# Mutational study of a minibinder against an archease domain-containing protein

The target was an archease domain-containing protein from the Terrabacteria group.

Target sequence: MVVRPLDHTADVGFALEAQSLEELFQAALKGLLDVMFTAPPQGGRKRRHLRLFAEDLETLLVRFLNELIYLIQTKGFVPGRARIRVEEEEGGYRLTATLFGEPFQERFGFQGEVKSATFHGLSVRKEDGRWKAQVILDV

Starting binder sequence: HPPSPYVAEAPSDDEEVLDRLLTEEEIEAVYEEAFELAAEAERRGEDAVVVEVPFRDRQGEWRRVAIEFRRRRQ

Predicted structure:
Amino acid sequence: MVVRPLDHTADVGFALEAQSLEELFQAALKGLLDVMFTAPPQGGRKRRHLRLFAEDLETLLVRFLNELIYLIQTKGFVPGRARIRVEEEEGGYRLTATLFGEPFQERFGFQGEVKSATFHGLSVRKEDGRWKAQVILDV
Amino acid sequence: HPPSPYVAEAPSDDEEVLDRLLTEEEIEAVYEEAFELAAEAERRGEDAVVVEVPFRDRQGEWRRVAIEFRRRRQ
């Protein structure tokens, strides 16, 4: 999987490329953590279990990121690692995840508040056997 | 009433009990059942904040765990 900073713009966010949907959502977690922290955790003993549904992958990705932002900034839980499944079902997609993380700590190098992930310019598409997306964050 | 994301957790002491008594796959099954129970309660118009999930430990004994839910309000 690949996570790249956005190019030639004042926007904050990242570009994602992965071989599978699960890897794409893993890349999204890494992209968010790298924006929010200089030294994010890589796992942890605390866990949270997440289930999301959305009618399309763009909405699923935005909801996933916004739930992570909420957990980090409001609940003080920083997920450093995840086990993620994405399943197509009637009417859309279901994501289930086990998030492994730690309480928020200054040593993670917090770089600033993220208000939300946005739909601005967002598409989730498969090109040449690779999943691609670009995410813009509201900071 | 559109569905909202759920985050589920057990209190720290109960997480430790689950880790001792169950495999990771079995723990995931407990949480999946918790999500189903919460979805059923929501379909009945109830607010499922806490559900009790029965499970069978590795020695065949029935136990229960309370799983707490947090809904994200839009």

All structures and binding effects described here came from computation rather than measurement.

## 1. Positions 31 and 32

The starting binder, serving as the reference, was mutated from Y to T at position 31 and E to Q at position 32, both in helix 2. Y31 had rested against target H49, while E32 had grazed target R51 and R85. The variant's predicted engagement with the target faded. It could not be placed reliably, and neither mutation was kept. Threonine may have been too small to replace the ring, although the two effects were not separated.

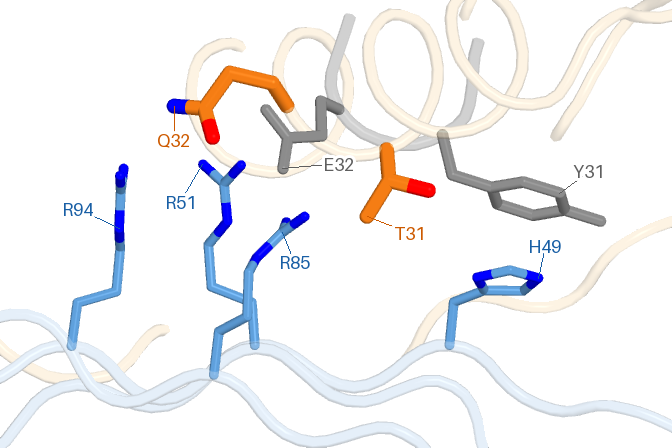
Y to T at position 31 and E to Q at position 32, overlaid on the reference pose, with old side chains gray, new ones orange, and target H49, R51, R85 and R94 blue. Only one of the repeated predictions is pictured each time, with dashes for its possible hydrogen bonds; only those that persist from model to model count as bonds in the text.

## 2. Positions 31 and 36

This variant combined Y to F at position 31, beside target H49, with E to A at position 36, which had formed a salt bridge with target R51. The computed verdict was neutral, and the reference stood. F31 still met H49, whereas A36 made no lasting contact, suggesting that both the tyrosine hydroxyl and this salt bridge were dispensable.

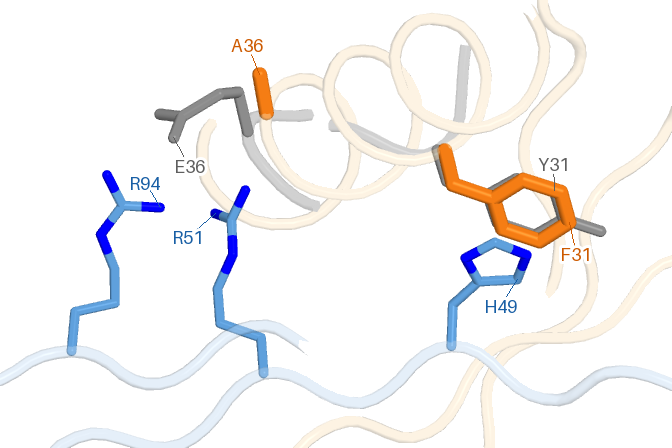
Y to F at position 31 and E to A at position 36, with target H49, R51 and R94.

## 3. Position 5

In binder strand 1, P to S at position 5 replaced a proline lying against target L52. Predicted affinity improved, and the variant became the reference. S5 retained that contact and hydrogen-bonded to the backbone of target F53, while binder Q74 gained a hydrogen bond to target R63. Serine can donate hydrogen bonds, as proline cannot, which probably suited this edge of the target's sheet.

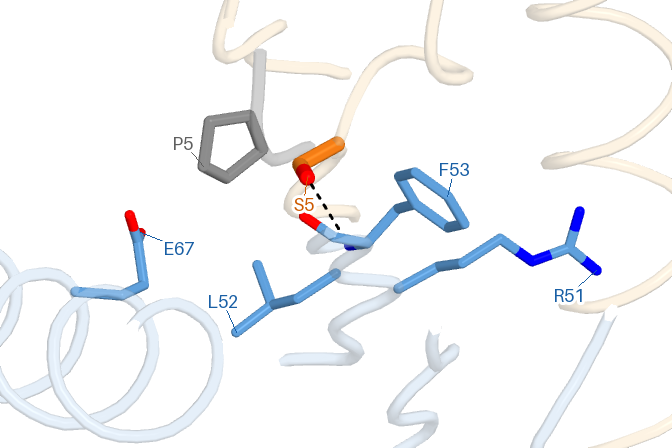
P to S at position 5, with target R51, L52, F53 and E67.

## 4. Positions 19 and 31

D to Q at position 19, in helix 1, accompanied Y to F at position 31. D19 had formed a salt bridge with target R47, and Y31 had touched target H49. The pair appeared to have no effect on predicted binding and was not retained. Q19 lay against R47 and F31 against H49, so preserved packing may have sufficed.

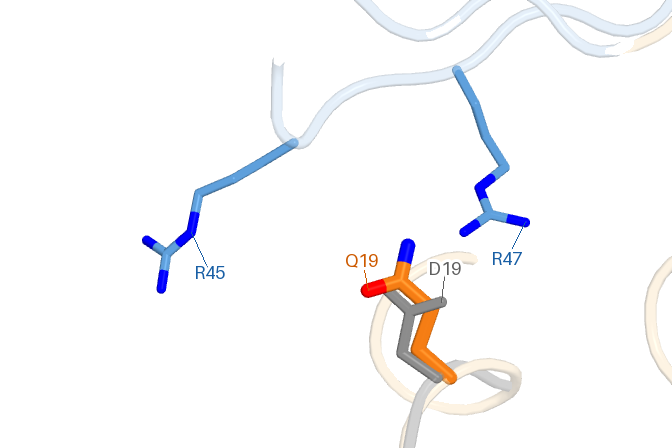
D to Q at position 19, with target R45 and R47.

## 5. Positions 28 and 35

Helix 2 received E to K at position 28 and F to L at position 35. E28 had paired with target R83, and F35 had covered target H49, L50 and R51. These mutations seemed to leave predicted affinity far lower, and no dependable binding mode emerged. Lysine might have repelled R83, and leucine might have covered less of the strand; either could have been responsible.

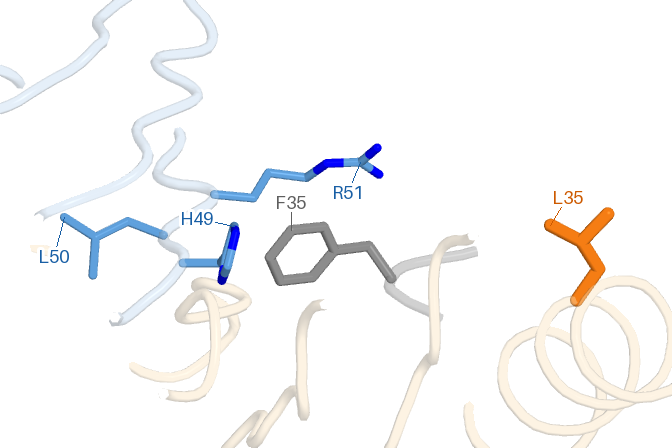
F to L at position 35, overlaid on the reference pose, with target H49, L50 and R51.

## 6. Position 6

Y to W at position 6 enlarged a strand 1 residue whose backbone had hydrogen-bonded to that of target R51. With tryptophan in place, the binder was predicted to underperform the reference. Its placement became uncertain. The bulkier ring may have fitted poorly, but the original backbone contact did not explain a side-chain preference.

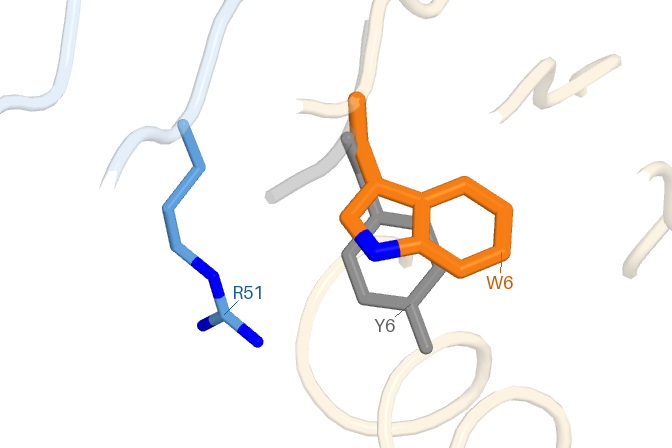
Y to W at position 6, with target R51.

## 7. Positions 24 and 72

E to L at position 24, in helix 2, was combined with R to K at position 72, in a loop. E24 had formed a salt bridge with target R83 and touched target F100; R72 had paired with target E67. The variant's predicted engagement intensified, making it the new reference.

L24 nestled against R83 and F100, K72 touched E67 without a salt bridge, and binder E28 gained a hydrogen bond to target T98. Leucine plausibly suited the nonpolar surface offered by the phenyl ring and the arginine's hydrocarbon stem, although this variant did not isolate its contribution.

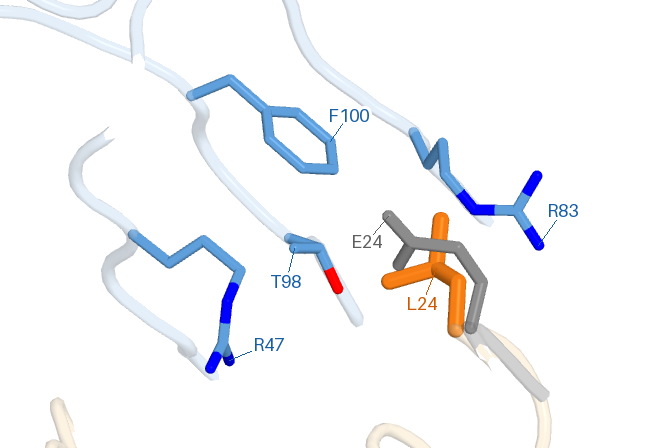
E to L at position 24, with target R47, R83, T98 and F100.

## 8. Position 27

I to V at position 27 shortened a helix 2 side chain that had leaned on target R47. The computed verdict was a loss. V27 only brushed target R47 and H49, and a backbone hydrogen bond between binder F35 and target R51 disappeared. Isoleucine's additional carbon probably helped fill the space between helix and sheet.

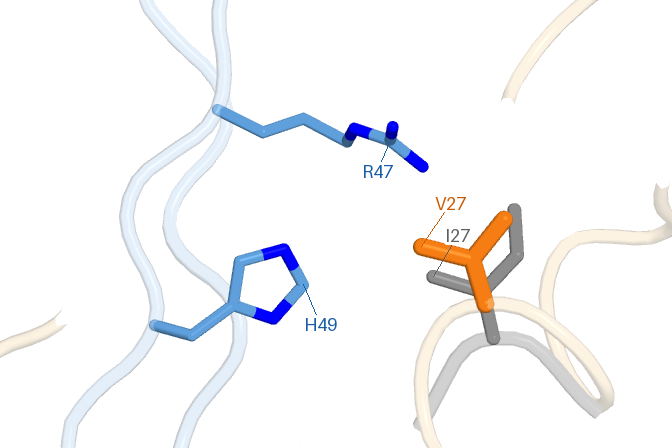
I to V at position 27, with target R47 and H49.

## 9. Positions 3 and 70

Two loop mutations were made together, P to N at position 3 and R to E at position 70. P3 had contacted target F53, and R70 had contacted target Y70. Predicted affinity improved, and both mutations entered the reference.

N3 met target A54 and R63 and hydrogen-bonded to the backbone of target E55. E70 formed salt bridges with target R48 and K75. Binder H1 took over the contact with F53, and binder S4 paired with that residue's backbone, while binder S5 lost its earlier contacts. Longer strand pairing and better charge complementarity were both plausible causes.

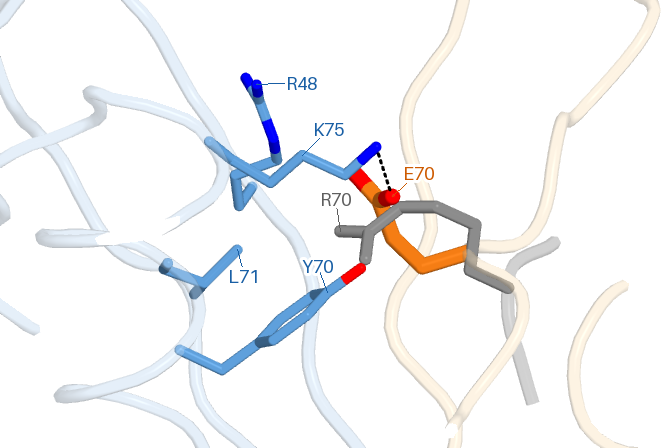
R to E at position 70, with target R48, Y70, L71 and K75.

## 10. Positions 19 and 24

This variant carried D to Q at position 19 and L to D at position 24. D19 had paired with target R47, and L24 had rested on target R83 and F100. The combination appeared to impair predicted binding severely. Q19 touched R47, and D24 formed a salt bridge with it, abandoning leucine's partners; binder E28 also lost its bond to target T98. The new ion pair apparently could not repay these losses.

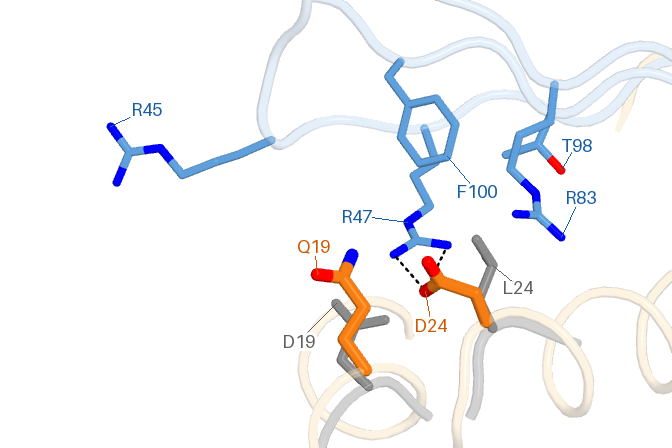
D to Q at position 19 and L to D at position 24, with target R47, R83, T98 and F100.

## 11. Position 19

D to Q at position 19 was next made alone, removing a charge paired with target R47. It seemed to leave predicted affinity where it was, and D19 was kept. Glutamine still lay against R47, so the salt bridge looked unnecessary. By inference, aspartate at position 24 had caused most of the preceding loss.

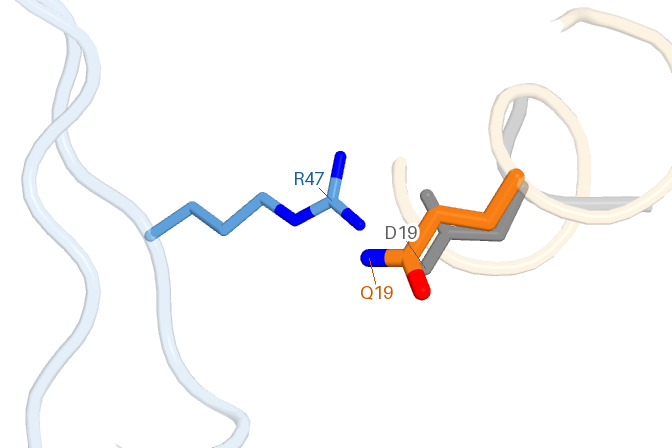
D to Q at position 19, with target R47.

## 12. Positions 24 and 72

L to D at position 24 was paired with K to R at position 72. L24 had contacted target R83 and F100, whereas K72 had no persistent partner in this reference. With these mutations in place, the binder was predicted to fall far short of the reference. D24 again turned to target R47, and binder N3 and S4 lost their hydrogen bonds to the target backbone. R72 paired with target E67 and touched target Y70, apparently without offsetting the missing leucine.

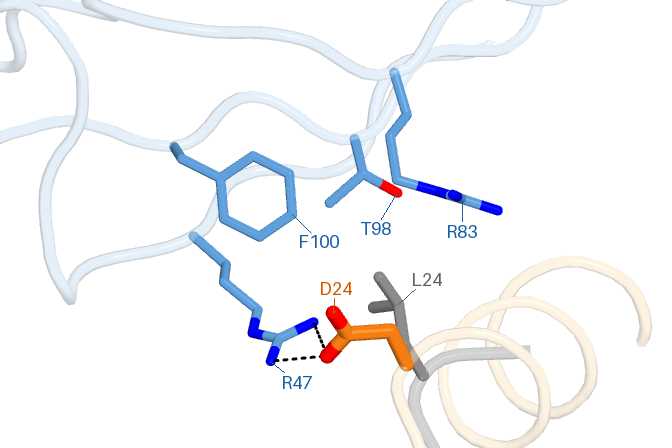
L to D at position 24, with target R47, R83, T98 and F100.

## 13. Positions 6 and 24

Y to W at position 6 accompanied L to D at position 24. Y6 had bonded to the backbone of target R51, and L24 had lain across target R83 and F100. The variant's predicted engagement faded sharply. W6 preserved the backbone bond, so tryptophan did not necessarily prevent strand pairing. D24 formed salt bridges with target R47 and R83 but left F100, again suggesting that charge pairing was no substitute for nonpolar contact there.

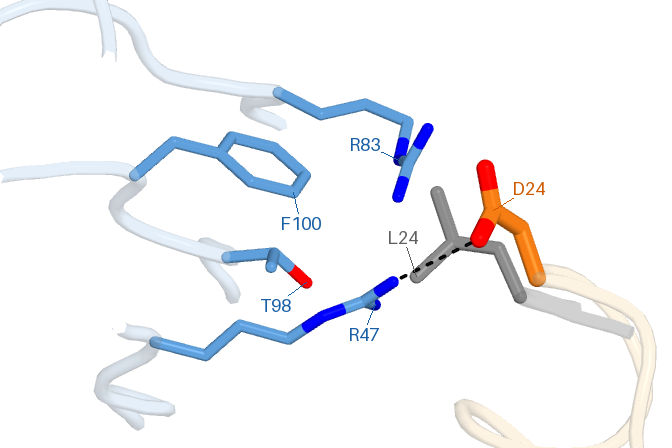
L to D at position 24, with target R47, R83, T98 and F100.

## 14. Positions 32 and 35

Helix 2 was mutated from E to G at position 32 and F to K at position 35. In this reference, E32 had paired with target R51, and F35 had spanned target H49, L50 and R51. The computed verdict was a heavy loss, with no trustworthy arrangement of the complex. Glycine may have destabilized the helix, while lysine exchanged an aromatic surface for a positive charge near R51.

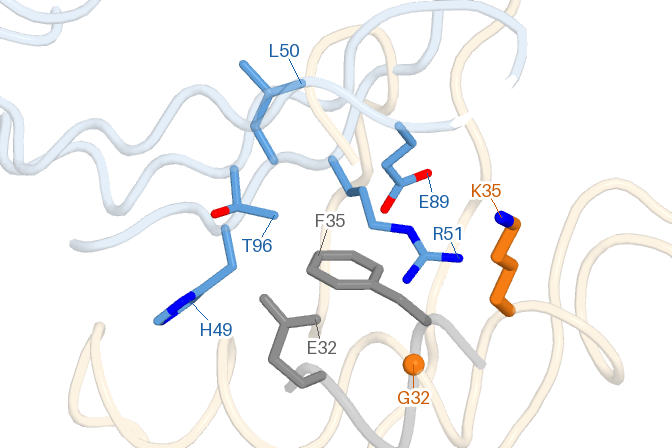
E to G at position 32 and F to K at position 35, overlaid on the reference pose, with target H49, L50 and R51.

## 15. Position 31

On its own, Y to F at position 31 removed the hydroxyl from the ring adjoining target H49. Predicted affinity was essentially unaltered, and tyrosine stayed. F31 maintained the contact, supporting the inference that the ring was the useful part of this residue.

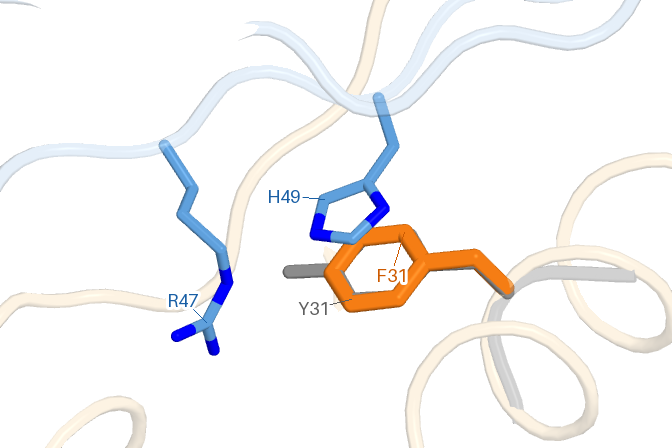
Y to F at position 31, with target R47 and H49.

## 16. Positions 12 and 24

S to L at position 12, in helix 1, was combined with L to F at position 24. S12 had only skimmed target K46, while L24 had contacted target R83 and F100. The pair appeared to impair predicted binding greatly. L12 found no stable partner. F24 kept leucine's contacts and reached target T98, which lost its hydrogen bond to binder E28. The ring may have crowded this site, though a cost from L12 could not be excluded.

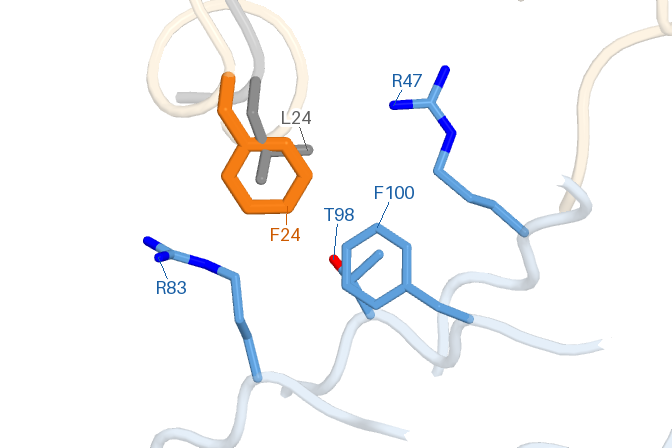
L to F at position 24, with target R47, R83, T98 and F100.

## 17. Positions 3 and 24

This variant joined N to W at position 3 with L to E at position 24. N3 had engaged target A54, E55 and R63, and L24 target R83 and F100. The mutations seemed to leave predicted affinity much lower. W3 held no consistent contact. E24 touched F100 and formed salt bridges with target R47 and R83, but binder E28 lost its bond to target T98. Both the detached loop residue and the charge at position 24 probably contributed.

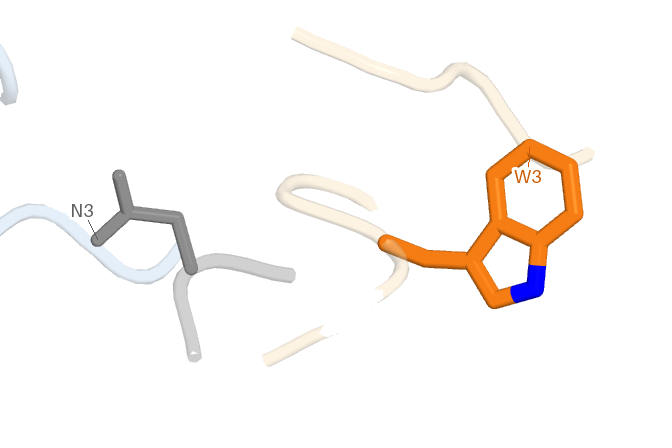
N to W at position 3, with the reference binder overlaid on the new pose and no target residue near enough to draw.

## 18. Positions 8 and 28

A to Q at position 8, in strand 1, accompanied E to Q at position 28. A8 had paired with the backbone of target H49; E28 had formed a salt bridge with target R83 and a hydrogen bond with target T98. With both glutamines in place, the binder was predicted to underperform the reference.

Q8 kept the backbone pairing and added contacts with target R48 and H49, while Q28 retained only the bond to T98. Contacts near the binder's N-terminus also shifted. Losing the charge at position 28 was a plausible cause, though it was not isolated.

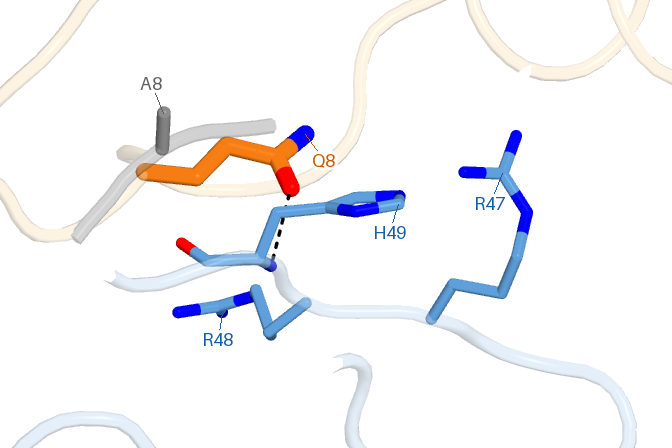
A to Q at position 8, with target R47, R48 and H49.

## 19. Positions 3 and 31

N to M at position 3 was combined with Y to R at position 31. N3 had touched target A54 and R63 and bonded to the backbone of target E55, while Y31 had adjoined target H49. The variant's predicted engagement faded steeply, and it could not be positioned with confidence. Methionine lacks asparagine's hydrogen-bonding amide, and arginine brought positive charge to an already basic surface, so either may have been harmful.

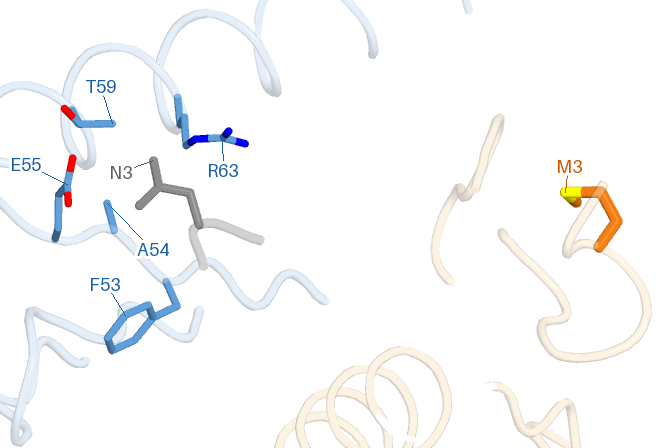
N to M at position 3, overlaid on the reference pose, with target F53, A54, E55 and R63.

## The resulting design and the target's preferences

Variant 9 was the best overall and was predicted to bind far better than the starting design. It carried P to N at position 3, P to S at position 5, E to L at position 24, R to E at position 70 and R to K at position 72.

Final binder sequence: HPNSSYVAEAPSDDEEVLDRLLTLEEIEAVYEEAFELAAEAERRGEDAVVVEVPFRDRQGEWRRVAIEFERKRQ

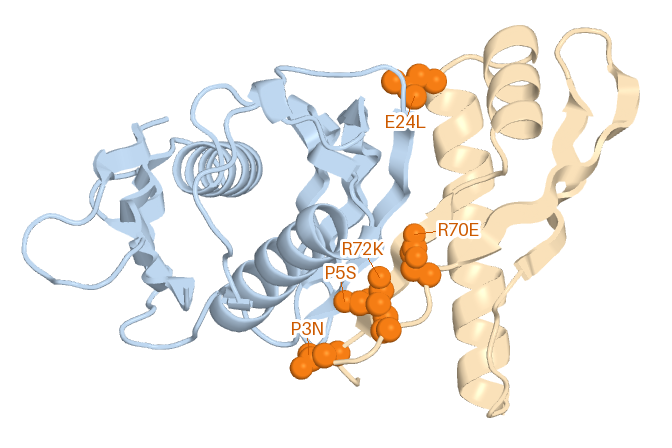
The final complex, with the target pale blue, the binder pale orange and side chains differing from the start shown as orange spheres.

The predictions favored a binder strand whose positions 4, 6 and 8 paired with the backbones of target F53, R51 and H49. Serine was preferred to proline at position 5 and tyrosine to tryptophan at 6, with asparagine at 3 supported only by paired mutations.

Along binder helix 2, they favored leucine at 24 against target R83 and F100, isoleucine at 27 against target R47, either tyrosine or phenylalanine at 31 against target H49, and phenylalanine at 35 across target H49 to R51. Glutamates at binder positions 28, 32 and 70 complemented the basic surface, although none was tested alone, whereas the charges at 19 and 36 appeared dispensable.

The predictions argued against shortening the side chain at 27 and, from paired mutations, against losing the rings at 31 and 35 or adding positive charge to that helical face. Most consistently, they disfavored an acid at position 24, where a medium-sized nonpolar side chain appeared more valuable than salt bridges to the target's neighboring arginines.